The starting design was an antibody Fv modelled against a DUF559 domain-containing protein from Rathayibacter, lying across the target's strands and the loops beside them.

Target: MRVALVLAGVSGIEANVEIFHAGAFLGRVDLCIPSVRVIVEYHGDYHRVERDRWRRDRARIGRLRAAGYVVIELTGDDLADLPSVVAQVHAAIRR

Starting design: VH: EVQLQQSGPELVKPGASVKVSCKASGYTFTYSSMYWVKQSHGKSLEWIGYIFPYDGETSYNQKFKGKATLTVDKSSSTAFMHLNSLTSEDSAVYYCARSYNTGSGAFDYWGQGTSVTVSS VL: DIVLTQSPASLAVSLGQRATISCKASQSLEDEDRQLLNWYQQKPGQPPKLLIYAASKRASAIPARFSGSGSGTDFTLNIHPVQEEDAATYYCQQVKEYPTTFGGGTKLEIK

Predicted starting complex, target first:
Amino acid sequence: MRVALVLAGVSGIEANVEIFHAGAFLGRVDLCIPSVRVIVEYHGDYHRVERDRWRRDRARIGRLRAAGYVVIELTGDDLADLPSVVAQVHAAIRR
Amino acid sequence: EVQLQQSGPELVKPGASVKVSCKASGYTFTYSSMYWVKQSHGKSLEWIGYIFPYDGETSYNQKFKGKATLTVDKSSSTAFMHLNSLTSEDSAVYYCARSYNTGSGAFDYWGQGTSVTVSS
Amino acid sequence: DIVLTQSPASLAVSLGQRATISCKASQSLEDEDRQLLNWYQQKPGQPPKLLIYAASKRASAIPARFSGSGSGTDFTLNIHPVQEEDAATYYCQQVKEYPTTFGGGTKLEIK
């Protein structure tokens, strides 16, 4: 994922980073482009949900979006189509 | 080398306004957030507000809404804090501080501070 | 708001001895296995300087004599061995929730 984005000319990508907004922790994310507030999250199994974990994940994504982040959520099907993922990231950067 | 250079001390009368500047150098100004902190004499630190220079987004400690207004000038890499309707309770040293939105959440570089004294 | 209570308010420590500073939070500062507490040193006439983040991680160029520990609501900054240049006021900060808040400070003097 990260390598494909770098090869496509996406700069400033950070992996496995903690996000802070106005001095408050919002969560840890898989990939982030901090300068433009774009996050890419990979969800390995959307079907496998413990009730409390699912609620915490939705709340975390909600906080990130409320803080002005574009959050691109990906699944295993998306990883089979990297050009589509790259296009989504470029569209988010250009917003 | 990262530097945050603040404007000089201010001696003002009650009811006046002051604008404190914080000029950033040594990093890409739009890549991190700028925080403002108040320190009254003999007291702890209070967070005033936050501005993200990329898009000018602000967030304020509720305690300082209406008192402080944060702005940036991207072309000069300078952040500003405007304090209005000053009273003796506003006499303090004011700091700007940088923090990336990722990583530690800590204020890793601080300006030298700007003393604001409100006297009758 | 999360309240941070530091103790003691001040202490005097002989050169080479250990200084121990406590910061207690009104609620847990843990989220996603991260302890969301930072420590700063402020010398007279200077801005605060970051020492420790994530409760225990030293910031860049901070000497190993500064160490942080703790979890949940109870956190400690240790300075050992104490040196002349360590005379300062120390502040903890929570970065778990809005608004970010600081402890009241602990003043360290060298005997």

Residues are numbered sequentially along each chain. Every structure and binding outcome here was computed rather than measured.

CDR-H3 made backbone hydrogen bonds to target E18 and F20, and CDR-L3 did the same at target F25. VH Y35, W47 and Y50 gathered around the turn at target A22 and G23. Salt bridges joined VH D55 and E57 to target R37, VL E32 to target R28, and VL R34 to target E18.

The first candidate, VL K96L, was predicted to bind far worse than the start and was dropped. This CDR-L3 lysine had made a backbone hydrogen bond to target F25, whereas the variant could not be placed reliably. Leucine has the same backbone groups, so that contact doesn't explain the loss.

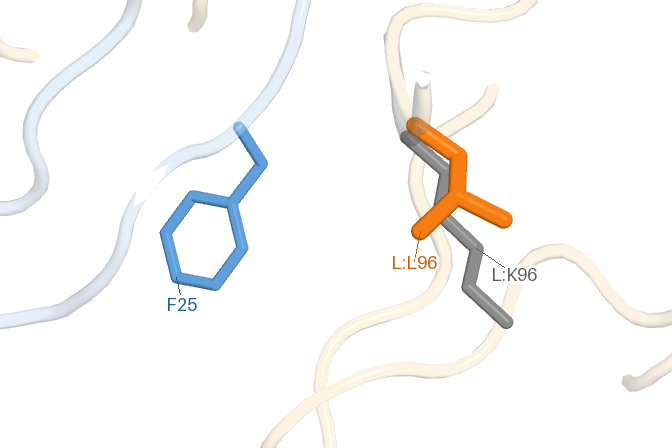
VL K96L near target F25, with the old side chain gray, the new one orange and target residues blue. Here and below, any dashes link polar atoms that lie close in one sampled model; the description keeps to bonds found in a majority of the models.

VH Y50F+G103Y also looked like a much weaker binder in the model, with no dependable pose. Y50 had rested against target H21 and A22, and G103 had bonded to the backbone of target E18. Losing a hydroxyl could have mattered, as could crowding that backbone pairing with a ring, but the two effects were not separable.

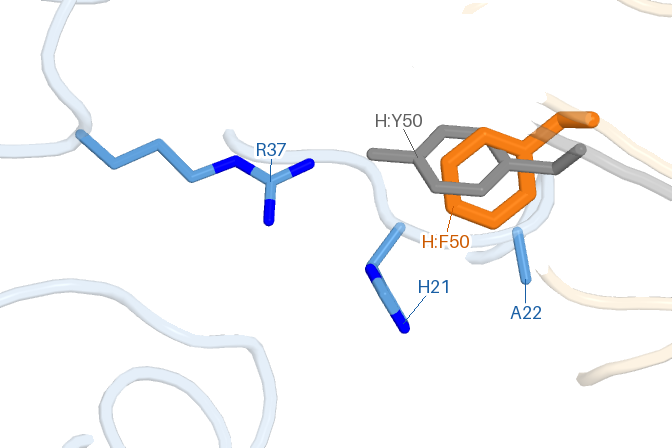
VH Y50F with target H21, A22 and R37.

VH E57L+VL V95T was expected to leave the Fv far less able to bind, and its placement was uncertain. Leucine could not replace E57's salt bridge to target R37. Threonine added a polar group where V95 had touched target F20 and G23 while bonding to the F25 backbone. Either was a plausible cost.

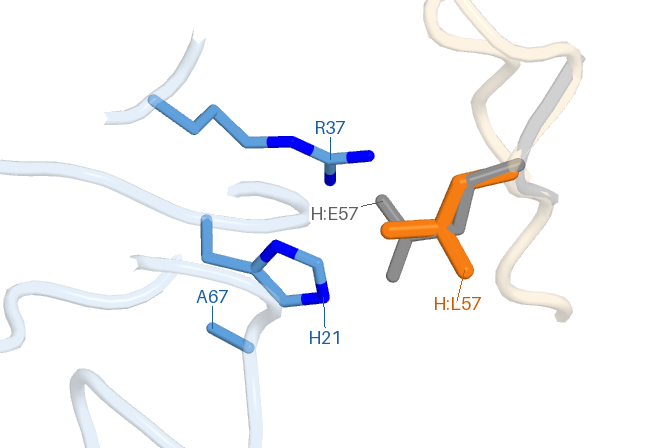
VH E57L, overlaid on the earlier design's pose, with target H21, R37 and A67.

VL D31A came out ahead in the predictions and became the best design so far. Both aspartate and alanine lay against target F25 from CDR-L1. My inference is that a small nonpolar group suited the aromatic ring better than a carboxylate, which is costly to strip of water.

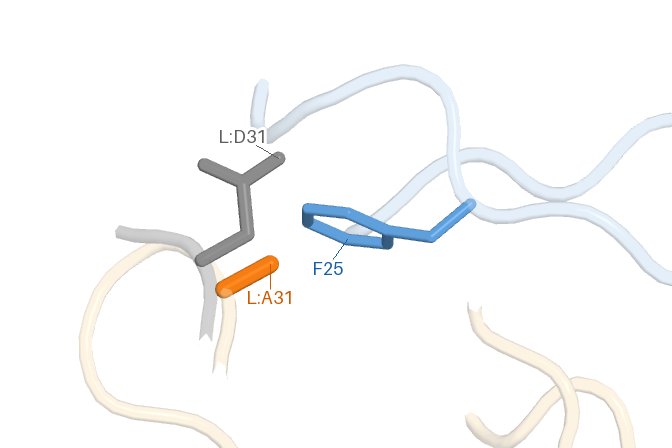
VL D31A beside target F25.

My read on VL E32D, made on that new background, was a probable loss in modelled affinity, so glutamate stayed. E32 had touched target F25 and G27 and held R28 through a salt bridge and hydrogen bonds. Aspartate kept only the F25 contact. It had the same charge but, one methylene shorter, apparently lacked the reach.

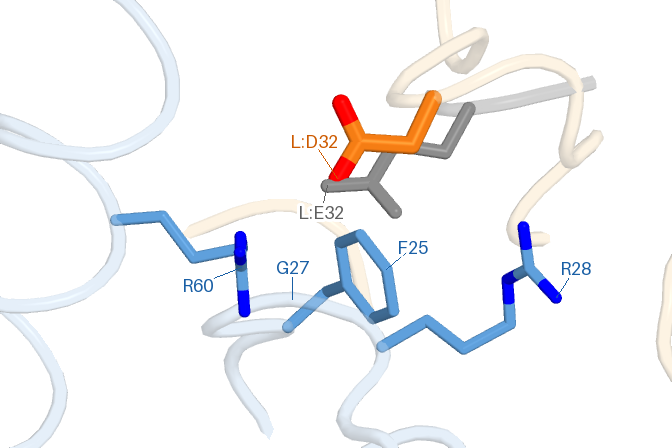
VL E32D with target F25, G27, R28 and R60.

The calculations indicated that VH Y54W+G105Q strongly disfavored complex formation, and they settled on no convincing arrangement. Y54 had leaned on target V36, while G105 in CDR-H3 had only grazed target F20. Both substitutions added bulk, and this pair alone could not show which was responsible.

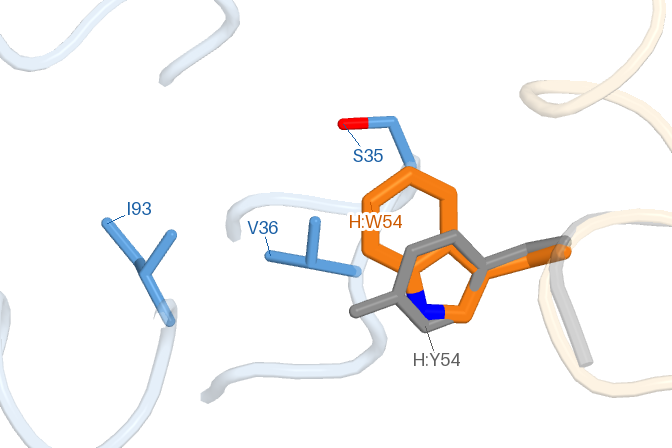
VH Y54W, superposed on the earlier design's pose, with target S35, V36 and I93.

With VH F52W+T102I, the predicted interaction was essentially unaffected, and the pair was not kept. The larger ring at 52 touched target V36 and R37 instead of S35 and R37, and VH E57 stopped packing against R37. Isoleucine at 102 lost threonine's hydrogen bond to target E14 and its V17 contact, resting on E14 and P34. Gains and losses may have cancelled.

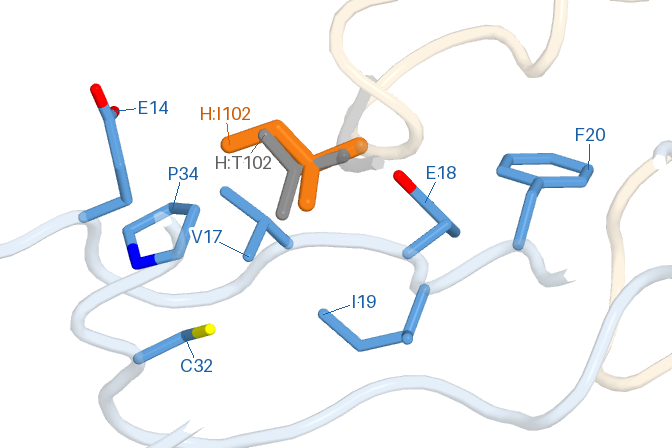
VH T102I among target E14, V17, E18, F20 and P34.

VH Y100K was seemingly a stronger binder when modelled, and it joined VL D31A in the best design so far. Neither tyrosine nor lysine held a steady target contact here, so the contacts don't explain the gain. An effect on CDR-H3 shape or longer-range electrostatics was possible.

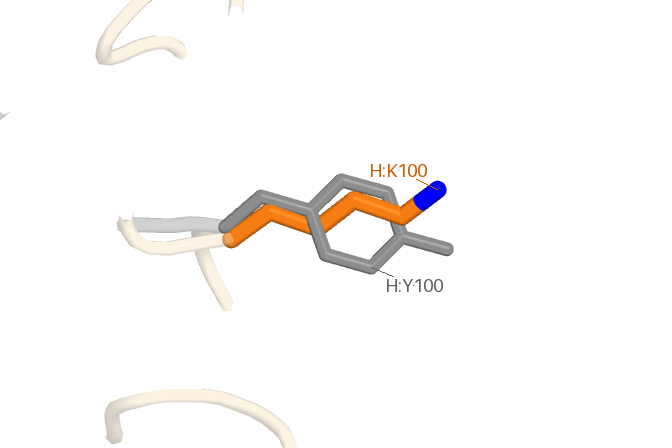
VH Y100K, with no target residue close enough to draw.

VL E32F was predicted to leave the Fv much less able to bind, and no trustworthy pose emerged. At this stage E32 lay against target F25 and G27 and hydrogen-bonded to the R28 backbone. A phenyl ring cannot supply a side-chain hydrogen bond. Together with E32D, this suggested that the site needed both length and polarity.

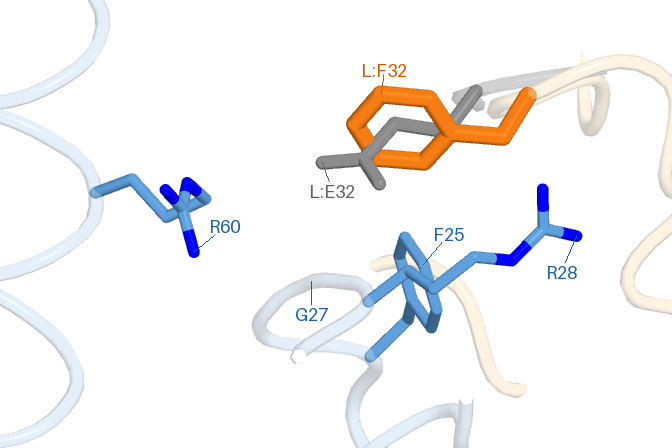
VL E32F with target F25, G27, R28 and R60.

VH G103A+VL L36F fell far behind the best design so far in the calculations and could not be positioned with confidence. G103 had paired with the target E18 backbone, and L36 had sat against target F20 and F25. Even a methyl can disturb a glycine-dependent loop, and phenylalanine might have crowded the two rings, but neither was tested alone.

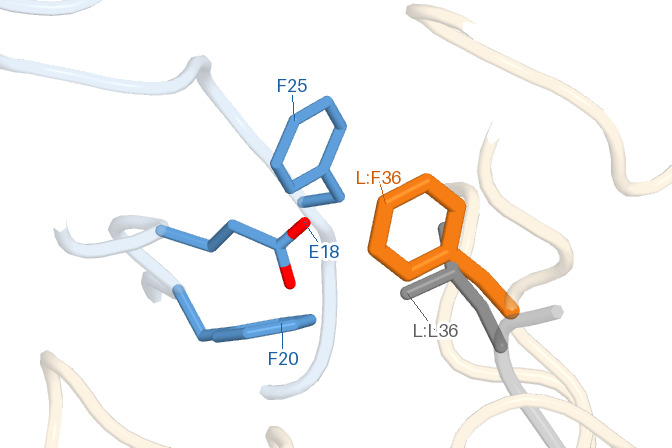
VL L36F with target E18, F20 and F25.

I read VH F52L as a likely loss in predicted affinity, so phenylalanine remained. Leucine kept the contact with target R37 but lost S35. Elsewhere, VH E57 came away from target H21 and VL E32 from target G27. A broad aromatic face probably supported this region better, which also fit the tolerance of tryptophan in the earlier pair.

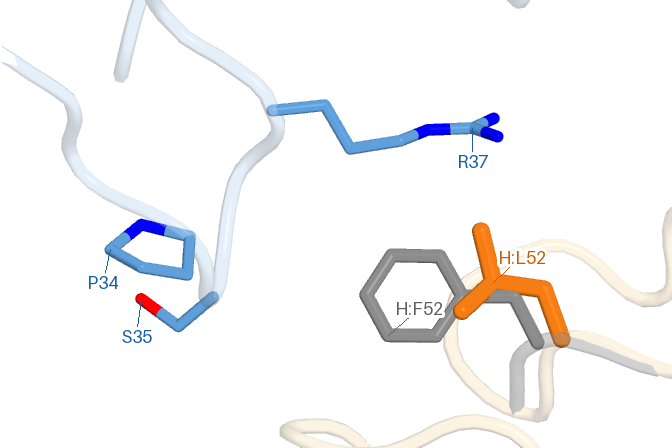
VH F52L with target P34, S35 and R37.

The calculations indicated that VH S32F+VL R34I favored complex formation, and both were carried forward. VL R34 had formed a salt bridge with target E18 but also sat near the like-charged target R28. Isoleucine gave up the bridge, removed that repulsion and packed against E18 and F25. VH K100 also gained a salt bridge to target E14. VH position 32 had no steady target contact before or after. The VL change offered the more visible explanation, though the credit belonged to the pair.

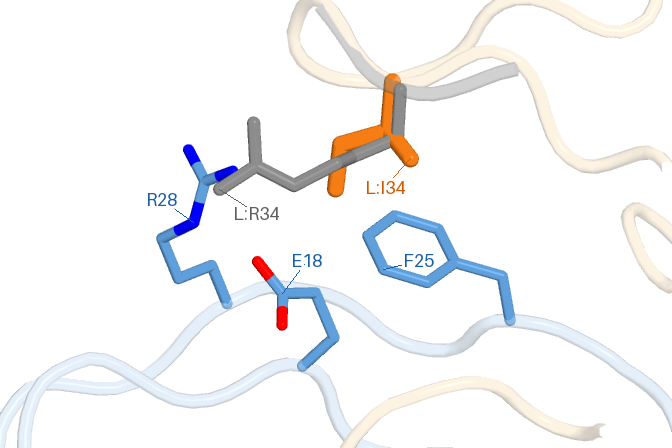
VL R34I with target E18, F25 and R28.

The modelled interaction for VH G105L suffered badly, leaving no reliable pose. Glycine had only brushed target F20. Since the candidate carrying G105Q had also fared very poorly, I infer that this spot lacked room for a large side chain or needed glycine's backbone freedom.

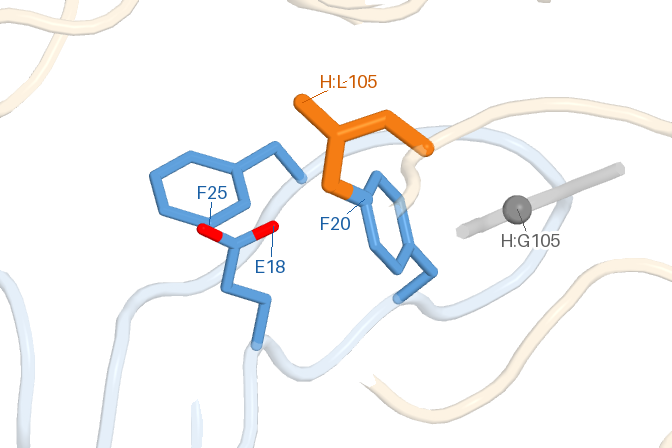
VH G105L with target E18, F20 and F25.

VH Y54T looked no different as a binder in the model and was not adopted. Threonine exchanged tyrosine's packing on target V36 for a hydrogen bond to the target S35 backbone, while VH E57 lost its packing on target H21. This position apparently could work through either kind of contact.

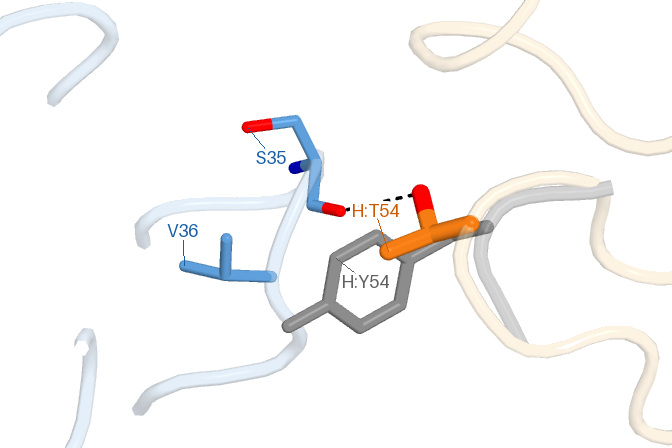
VH Y54T with target S35 and V36.

VH T102F+VL L36I was expected to leave the Fv far less able to bind, and was discarded. F102 touched target E14, V17 and P34, but threonine's hydrogen bond to E14 disappeared, as did the salt bridge from VH K100. I36 still contacted target F20 and F25, as leucine had. Covering E14 without a polar partner may have been costly, although T102I had lost the same hydrogen bond in a neutral pair, and a poorer fit of I36 remained possible.

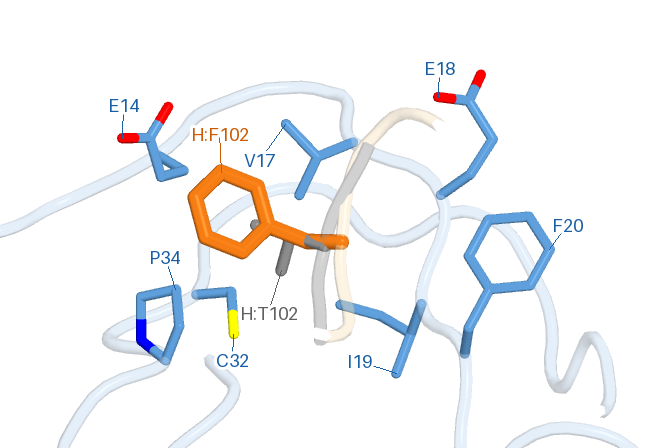
VH T102F among target E14, V17, E18, F20 and P34.

The best design overall carried VH S32F+Y100K and VL D31A+R34I. It was predicted to bind far better than the start, with moderate confidence in the modelled interface.

Final design: VH: EVQLQQSGPELVKPGASVKVSCKASGYTFTYFSMYWVKQSHGKSLEWIGYIFPYDGETSYNQKFKGKATLTVDKSSSTAFMHLNSLTSEDSAVYYCARSKNTGSGAFDYWGQGTSVTVSS VL: DIVLTQSPASLAVSLGQRATISCKASQSLEAEDIQLLNWYQQKPGQPPKLLIYAASKRASAIPARFSGSGSGTDFTLNIHPVQEEDAATYYCQQVKEYPTTFGGGTKLEIK

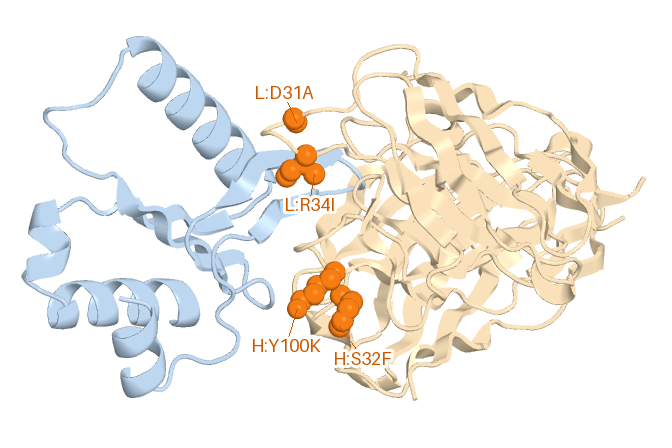
The final complex, with the target pale blue, the binder pale orange and side chains that differ from the start as orange spheres.

For this target, the predictions favored nonpolar side chains around target F20 and F25: alanine at VL 31, isoleucine at VL 34, and the original VL L36 and V95. The preferred designs also kept backbone pairing from VH N101 and G103 and from VL V95 and K96, with aromatic VH Y35, W47 and Y50 around the target's A22 turn.

The polar contacts they favored were a full-length glutamate at VL 32 reaching target R28, VH K100 and T102 at target E14, and acidic VH D55 and E57 at target R37, alongside an aromatic ring at VH 52. VH 54 accepted either tyrosine or threonine.

The clearest things to avoid, on these predictions, were bulk at VH 105, aspartate or phenylalanine at VL 32, and leucine at VL 96 or VH 52. Changes at VH 50, 57 and 103 and at VL 36 and 95 fared badly only as members of pairs, so the case for preserving each was less certain.